The target is a restriction endonuclease type IV Mrr domain-containing protein from Geobacillus.

Target sequence: MEFEQLVYLYLKSTGWQPIKTPEAKDGGVDIVVTNKADGLKIAVQVKHYYRSKSQVTVKDIRELDSAKKNHGCIGTWFITSGTFTNAALVEADMRKMRTSDITYVETKILPWREHQARKHQKSHS

Starting minibinder, 67 residues: MSKEELEKLYDEKEKEMEREFAKFMEEVKKKGGNISEEEYQKMFDKLLEIFAPISQELDKIEELLAQ

The two are predicted to dock like this:
């Protein structure tokens, strides 16, 4: 399963109301979600690093922040299967951007996927 | 300034941010386990004051690259 698709399904199942954005990638928003508490839209970028030591950089943070307006979003959320540079985390903090790295994926998303698979096995059997 | 020169300057500014973060972390380490939450926040706010003008320089570089 593609990483972006995995993140989309996770967000949908946890109540975030995600919508995929197939628009041209001019700085890239992959998913738009709505925060149920206040109805505000959040621009989500998803970046998968296969086996690279590459990290999300300040440039990547700034690109997402710039792109959010094209999708009517006030909030931003960067999700990666890797890590962020320290400067990228500070930049994200300055912009009030939510960040989720490999730790979030391993502790939130993958356990959710495993639980869903167990439920389907029990139902089928 | 050429695109290549602007991109190099951008990279240099990102490296400057990493160096400033490293300095901040060395200062935190010198305090050890005795730093209060208030003192830590003051130190972090000073780091943000350093980052802000660098971020504004990145704004200018991005505008030039978009021409």
């Amino acid at each position: 399963m593609e990483f972006e698709q995995l993140v989309y399904l996770y967000l949908k199942s946890t109540g975030w109301q995600p919508i995929k954005t197939p628009e041209a990638k001019d700085g890239g928003v992959d998913i738009v979600v709505t925060n149920k508490a206040d109805g505000l839209k959040i621009a989500v970028q998803v970046k998968h690093y296969y086996r690279s030591k590459s990290q999300v950089t300040v440039k990547d943070i700034r690109e997402l922040d710039s792109a959010k307006k094209n999708h009517g979003c006030i909030g931003t959320w960067f999700i990666t299967s890797g890590t962020f540079t320290n400067a990228a985390l500070v930049e994200a903090d300055m912009r009030k951007m939510r960040t989720s790295d490999i730790t979030y994926v391993e502790t939130k998303i993958l356990p959710w996927r495993e639980h869903q698979a167990r439920k389907h096995q029990k139902s089928h059997s | 300034m050429s695109k290549e020169e602007l991109e190099k300057l951008y990279d240099e500014k990102e490296k400057e941010m990493e160096r400033e973060f490293a300095k901040f972390m060395e200062e935190v380490k010198k305090k050890g386990g005795n730093i209060s939450e208030e003192e830590y926040q003051k130190m972090f706010d000073k780091l943000l004051e350093i980052f802000a003008p660098i971020s504004q320089e990145l704004d200018k570089i991005e505008e030039l690259l978009a021409q």

Every structure and every effect on binding described here comes from computational prediction, not from laboratory measurement.

Problem: Is predicted binding diminished in a binder variant with Glu18 to Ala, Phe44 to Tyr and Leu58 to Phe?

Solution: Yes, greatly, and the starting design remains the baseline. There, binder Glu18 hydrogen bonds to target Thr85 and the backbone of Ala87, while binder Phe44 and Leu58 rest against target Asp93 and Arg62, respectively. Alanine cannot make those hydrogen bonds, and the other replacements add bulk. The variant has no reliable bound structure, and the blame cannot be assigned to any one change.

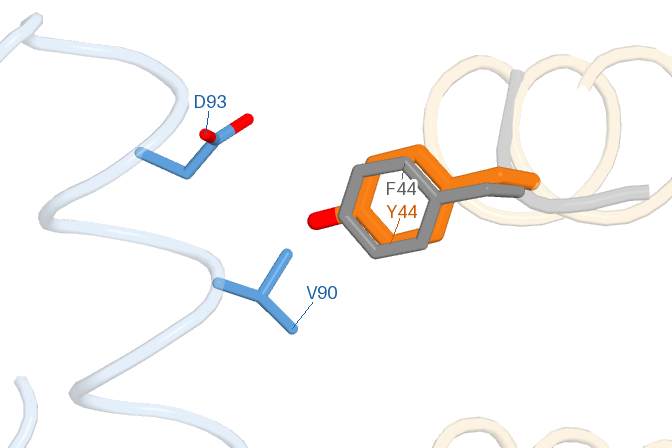
Phe44 to Tyr, overlaid on the baseline pose near target Val90 and Asp93, with the old side chain gray, the new one orange and target residues blue. Here and below, any dashes link polar atoms that lie close in one sampled model; the discussion ignores those that don't recur across predictions.

Problem: Does pairing Glu18 to Leu with Leu58 to Asp sacrifice predicted binding strength?

Solution: Yes, much of it, and the binder cannot be placed with confidence. Leucine removes the carboxylate that bonds to target Thr85 and Ala87. Aspartate might seem a natural partner for target Arg62, which binder Leu58 leans on, but any attraction it offers fails to rescue the pair.

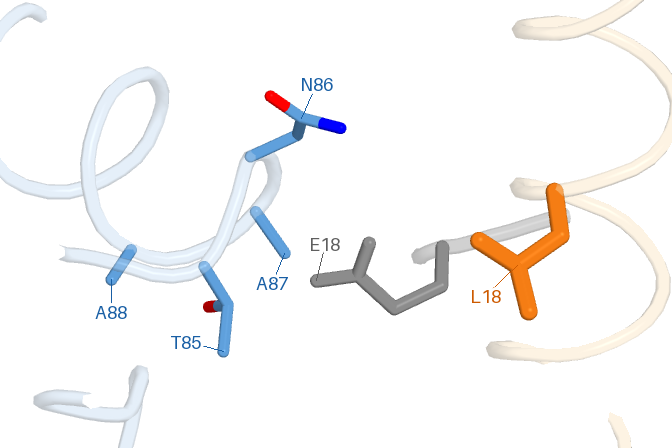
Glu18 to Leu, overlaid on the baseline pose beside target Thr85, Asn86 and Ala87.

Problem: How do Phe44 to Leu and Ala52 to Phe alter the way the binder recognises the target?

Solution: Predicted recognition worsens sharply, leaving no dependable complex. Both positions lie on the binder's second helix, where Phe44 meets target Asp93 and Ala52 just grazes target Met94. Shrinking the first may cost packing and enlarging the second may cause crowding, though neither is tested alone.

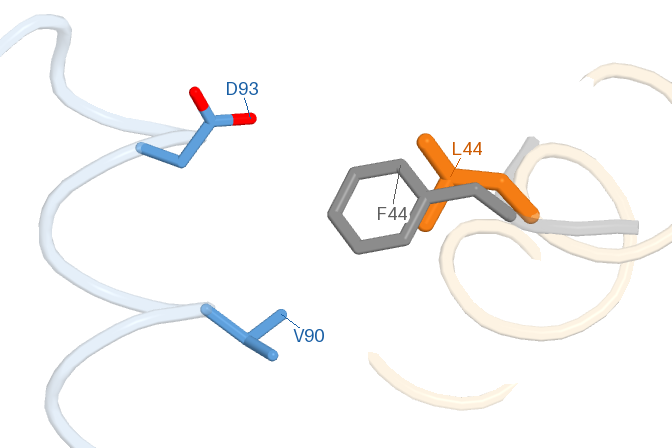
Phe44 to Leu, with target Val90 and Asp93.

Problem: Is modelled binding diminished by Glu18 to Tyr, Ala52 to Glu and Leu58 to Arg?

Solution: Yes, severely, and no clear binding arrangement emerges. Tyrosine is a bulky, neutral substitute for the glutamate at target Thr85 and Ala87. The other replacements put a charge near the nonpolar target Met94 and an arginine beside target Arg62, which could repel it. Any of these may contribute.

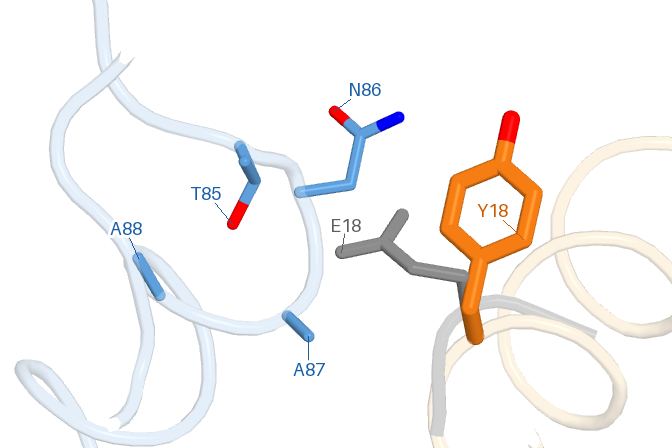
Glu18 to Tyr, overlaid on the baseline pose beside target Thr85, Asn86 and Ala87.

Problem: Does Met17 to Leu sacrifice predicted binding strength?

Solution: No, predicted strength improves, and this variant becomes the baseline. Met17, on the binder's first helix, lies against target Val58 and Ala87, whereas leucine keeps only the Val58 contact. The contacts therefore do not explain the gain. Leucine is less flexible than methionine and well suited to a helix, so it may settle onto this nonpolar patch at a lower cost.

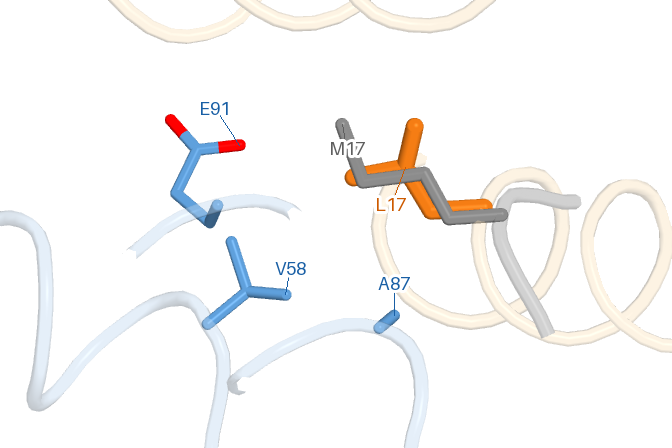
Met17 to Leu, with target Val58, Ala87 and Glu91.

Problem: How does Lys46 to Glu alter recognition of the target?

Solution: Predicted recognition worsens, so Lys46 stays. Neither side chain makes lasting contact with the target from this spot on the second helix, and the interface offers no direct explanation. Reversing a charge might disturb the binder's own helices or its longer-range electrostatics.

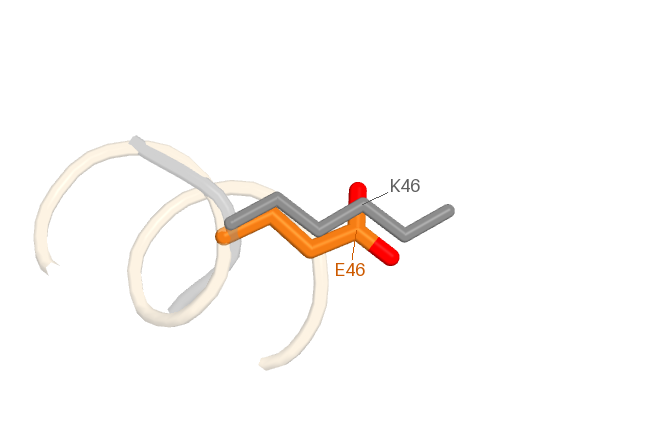
Lys46 to Glu, with no target residue near enough to be drawn.

Problem: Is predicted binding diminished in the variant with Leu48 to Pro and Ser55 to Arg?

Solution: No; it is enhanced, and both replacements join the baseline. Binder Ser55 hydrogen bonds to target Arg62 and Glu91. Arginine instead forms a salt bridge with Glu91 and lies along target Met94, despite coming close to the positive charges of target Arg62 and Arg95. Proline, usually awkward in a helix, keeps the contact that Leu48 makes with Met94.

The first helix adjusts too. Binder Glu14 and Glu18 gain hydrogen bonds to the target backbone at Val58 and Asn86, respectively, Leu17 shifts from target Val58 to Ala87, and binder Tyr10 loses its hydrogen bond to Arg62. The salt bridge is a plausible source of the gain, but the effects of the two replacements cannot be separated.

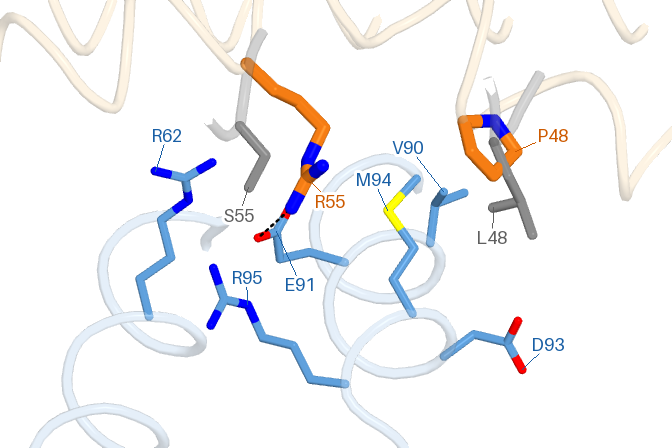
Ser55 to Arg and Leu48 to Pro, with target Arg62, Glu91, Met94 and Arg95.

Problem: Do Leu47 to Phe, Arg55 to Lys and Glu62 to Lys sacrifice computed binding strength?

Solution: Yes, heavily, and the bound position becomes uncertain. In the baseline, binder Leu47 touches target Val90, while binder Arg55 and Glu62 form salt bridges with target Glu91 and Arg62, respectively. Lysine at 62 would turn an attraction into a repulsion, although the larger ring at 47 or the shorter side chain at 55 could also hurt.

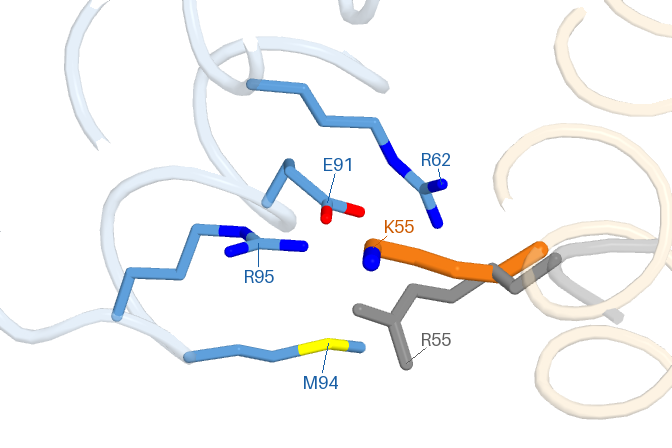
Arg55 to Lys, overlaid on the baseline pose among target Arg62, Glu91, Met94 and Arg95.

Problem: How does Leu17 to Ile change the way the binder recognises the target?

Solution: Predicted recognition is far poorer, with no trustworthy placement of the binder. Leu17 sits against target Ala87. Isoleucine is the same size but branches next to the backbone, which may suit both the helix and this contact less well than leucine or methionine does. Being hydrophobic appears not to be enough here.

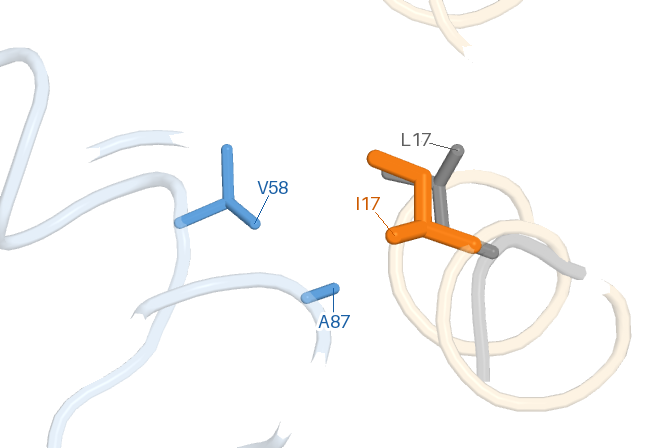
Leu17 to Ile, overlaid on the baseline pose near target Val58 and Ala87.

Problem: Is modelled binding diminished by Met25 to Gln, Glu37 to Lys and Asp45 to Asn?

Solution: No; it is enhanced, and all three replacements enter the baseline. None of the original residues holds a steady contact with the target, and of the new ones only Gln25 brushes it, at Asn86. Binder Glu18 loses a hydrogen bond to that asparagine but keeps the one to its backbone. These small shifts do not account for the gain, which might instead reflect the binder's less negative surface.

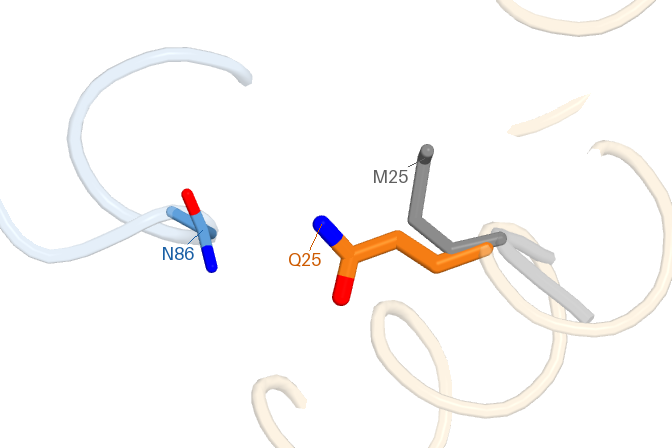
Met25 to Gln, with target Asn86.

Problem: Does Glu14 to Arg sacrifice predicted binding strength?

Solution: Yes, a great deal, and no convincing complex forms in the model. Binder Glu14 rests on target Val58 and accepts a hydrogen bond from the backbone of Lys59. Arginine's side chain is a donor and cannot take over that role, and it would also bring positive charge toward the lysine.

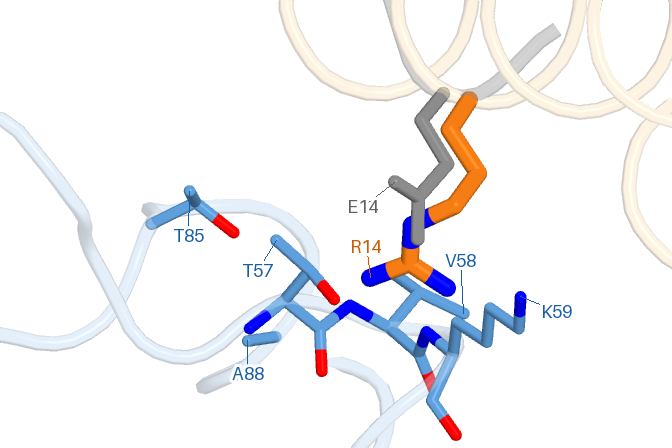
Glu14 to Arg, overlaid on the baseline pose near target Thr57, Val58 and Lys59.

Problem: How does Glu18 to Leu, on its own, alter recognition?

Solution: Predicted recognition deteriorates badly, and the binder has no well-defined position. In the baseline, Glu18 hydrogen bonds to target Thr85 and nestles against Asn86 and Ala87, bonding to their backbone. Exposed backbone NH groups at the start of a helix are good partners for a carboxylate, and leucine offers them nothing. This isolated replacement suggests that losing Glu18 could have been enough to undo the earlier variants that lack it.

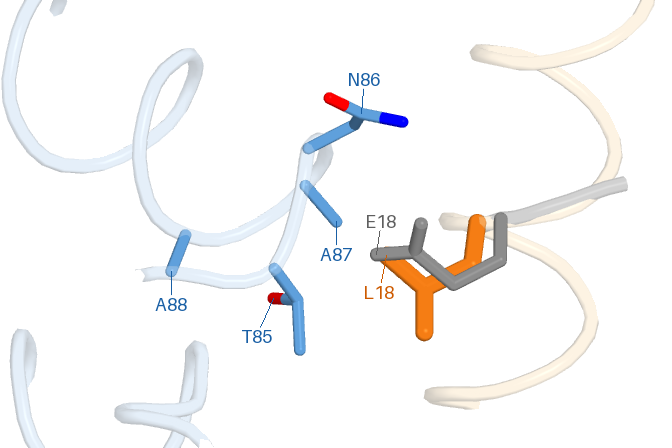
Glu18 to Leu, overlaid on the baseline pose beside target Thr85, Asn86, Ala87 and Ala88.

Problem: Is predicted binding diminished in the Phe21 to Met variant?

Solution: Yes, greatly, even though methionine touches target Asn86 and Val90 just as the ring does. Around it, binder Leu17 moves from target Ala87 to Val58, Glu18 shifts its packing from target Asn86 to Thr85, and binder Phe44 loses contact with Val90. Binder Gln25 gains a hydrogen bond to Asn86. The broad, rigid ring may hold its neighbours in place better than a flexible chain can.

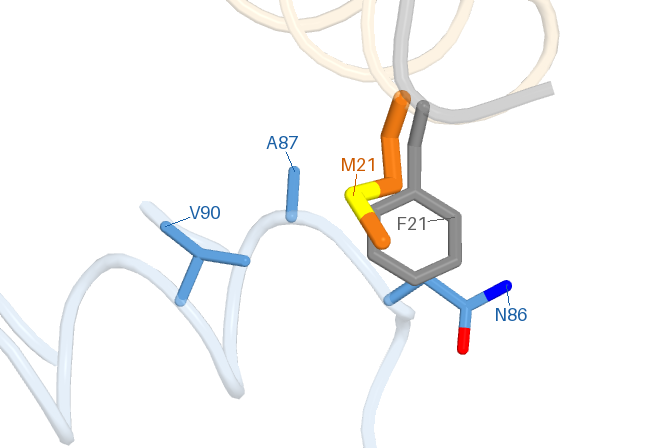
Phe21 to Met, with target Asn86, Ala87 and Val90.

Problem: Does Glu14 to Trp sacrifice expected binding strength?

Solution: Yes, the predicted loss is large, and the binder's placement is unresolved. Tryptophan could in principle cover target Val58, but it is bulky and cannot replace glutamate as an acceptor for the Lys59 backbone. Together with the arginine result, this points to that hydrogen bond as important.

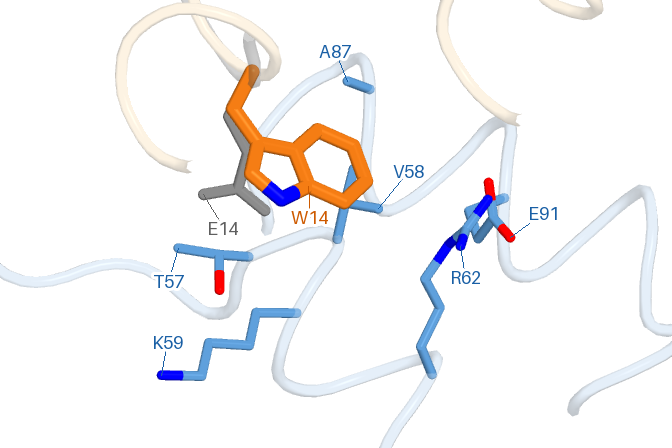
Glu14 to Trp, overlaid on the baseline pose near target Val58, Lys59 and Arg62.

Problem: How do Tyr10 to Met and Arg55 to His alter the way the binder recognises the target?

Solution: Modelled recognition becomes much worse. Methionine keeps tyrosine's contact with target Lys59. Histidine hydrogen bonds to target Arg62 and Glu91 and presses against the latter, but gives up the salt bridge and the Met94 contact. Meanwhile, binder Glu14 picks up target Thr57, and Leu17 trades target Ala87 for Val58. Losing arginine's reach and charge may matter, as may losing the tyrosine ring.

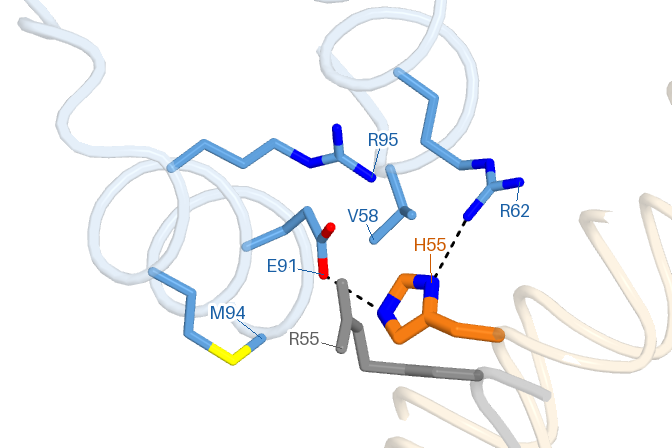
Arg55 to His, with target Arg62, Glu91, Met94 and Arg95.

Problem: Is computed binding diminished by Leu17 to Gly together with Arg55 to Tyr?

Solution: Yes, drastically, and there is no reliable complex to inspect. Glycine removes the side chain that meets target Ala87 and tends to loosen a helix, while tyrosine cannot form the salt bridge with target Glu91. Either could be responsible.

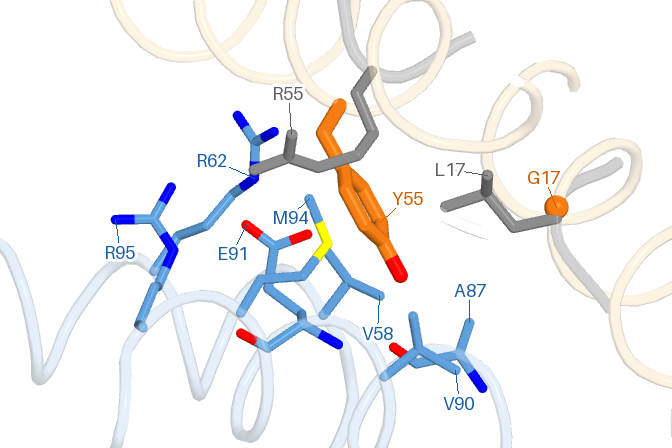
Arg55 to Tyr and Leu17 to Gly, overlaid on the baseline pose near target Val58, Ala87, Glu91 and Met94.

Problem: Do Glu18 to Val and Arg55 to His sacrifice predicted binding strength?

Solution: Yes, by a wide margin, and the model cannot settle on a bound arrangement. Valine cannot hydrogen bond to target Thr85 or the nearby backbone, and a mostly neutral histidine is a poor substitute in the salt bridge with target Glu91. The result matches every other variant lacking Glu18, though histidine may share the blame.

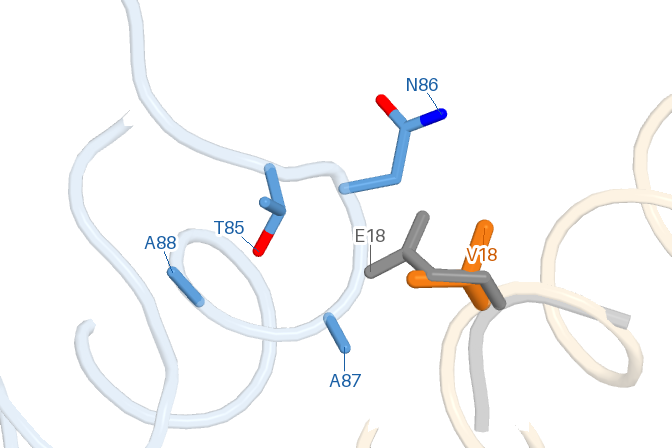
Glu18 to Val, overlaid on the baseline pose beside target Thr85, Asn86 and Ala87.

The best design overall carries Met17 to Leu, Met25 to Gln, Glu37 to Lys, Asp45 to Asn, Leu48 to Pro and Ser55 to Arg. It is predicted to bind far better than the starting design, and its interface is modelled with confidence.

Final sequence: MSKEELEKLYDEKEKELEREFAKFQEEVKKKGGNISKEEYQKMFNKLPEIFAPIRQELDKIEELLAQ

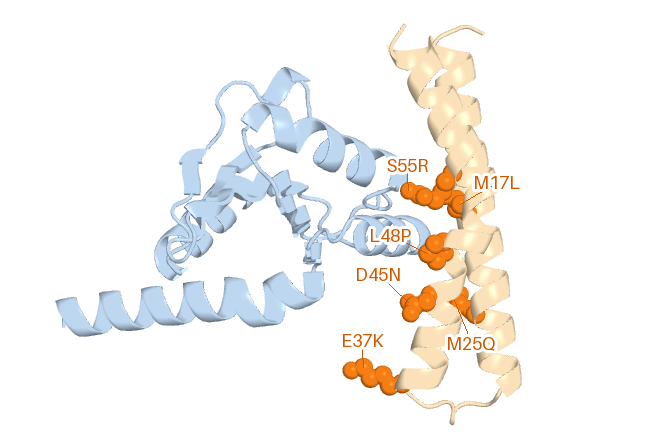
The whole final complex, with the target pale blue, the binder pale orange and the side chains that differ from the start as orange spheres.

On the binder's first helix, the predictions favor glutamates at 14 and 18, which accept hydrogen bonds from the target backbone at Lys59, Asn86 and Ala87, with Glu18 also reaching target Thr85. They favor leucine at 17 against target Ala87 and phenylalanine at 21 over target Asn86 and Val90. These preferences are the best supported, because each position is tested alone.

On the second helix, the favored design covers target Val90, Asp93 and Met94 with nonpolar side chains at 44, 47, 48 and 51. It pairs binder Arg55 with target Glu91 and surrounds target Arg62 with binder Leu58, Asp59 and Glu62. Here the evidence comes only from modelled contacts and combined replacements.

The predictions argue against nonpolar or bulky substitutes for either first-helix glutamate, arginine at 14, isoleucine at 17 and methionine at 21. Away from the interface, they tentatively favor a less negative second helix, with Lys46 left in place.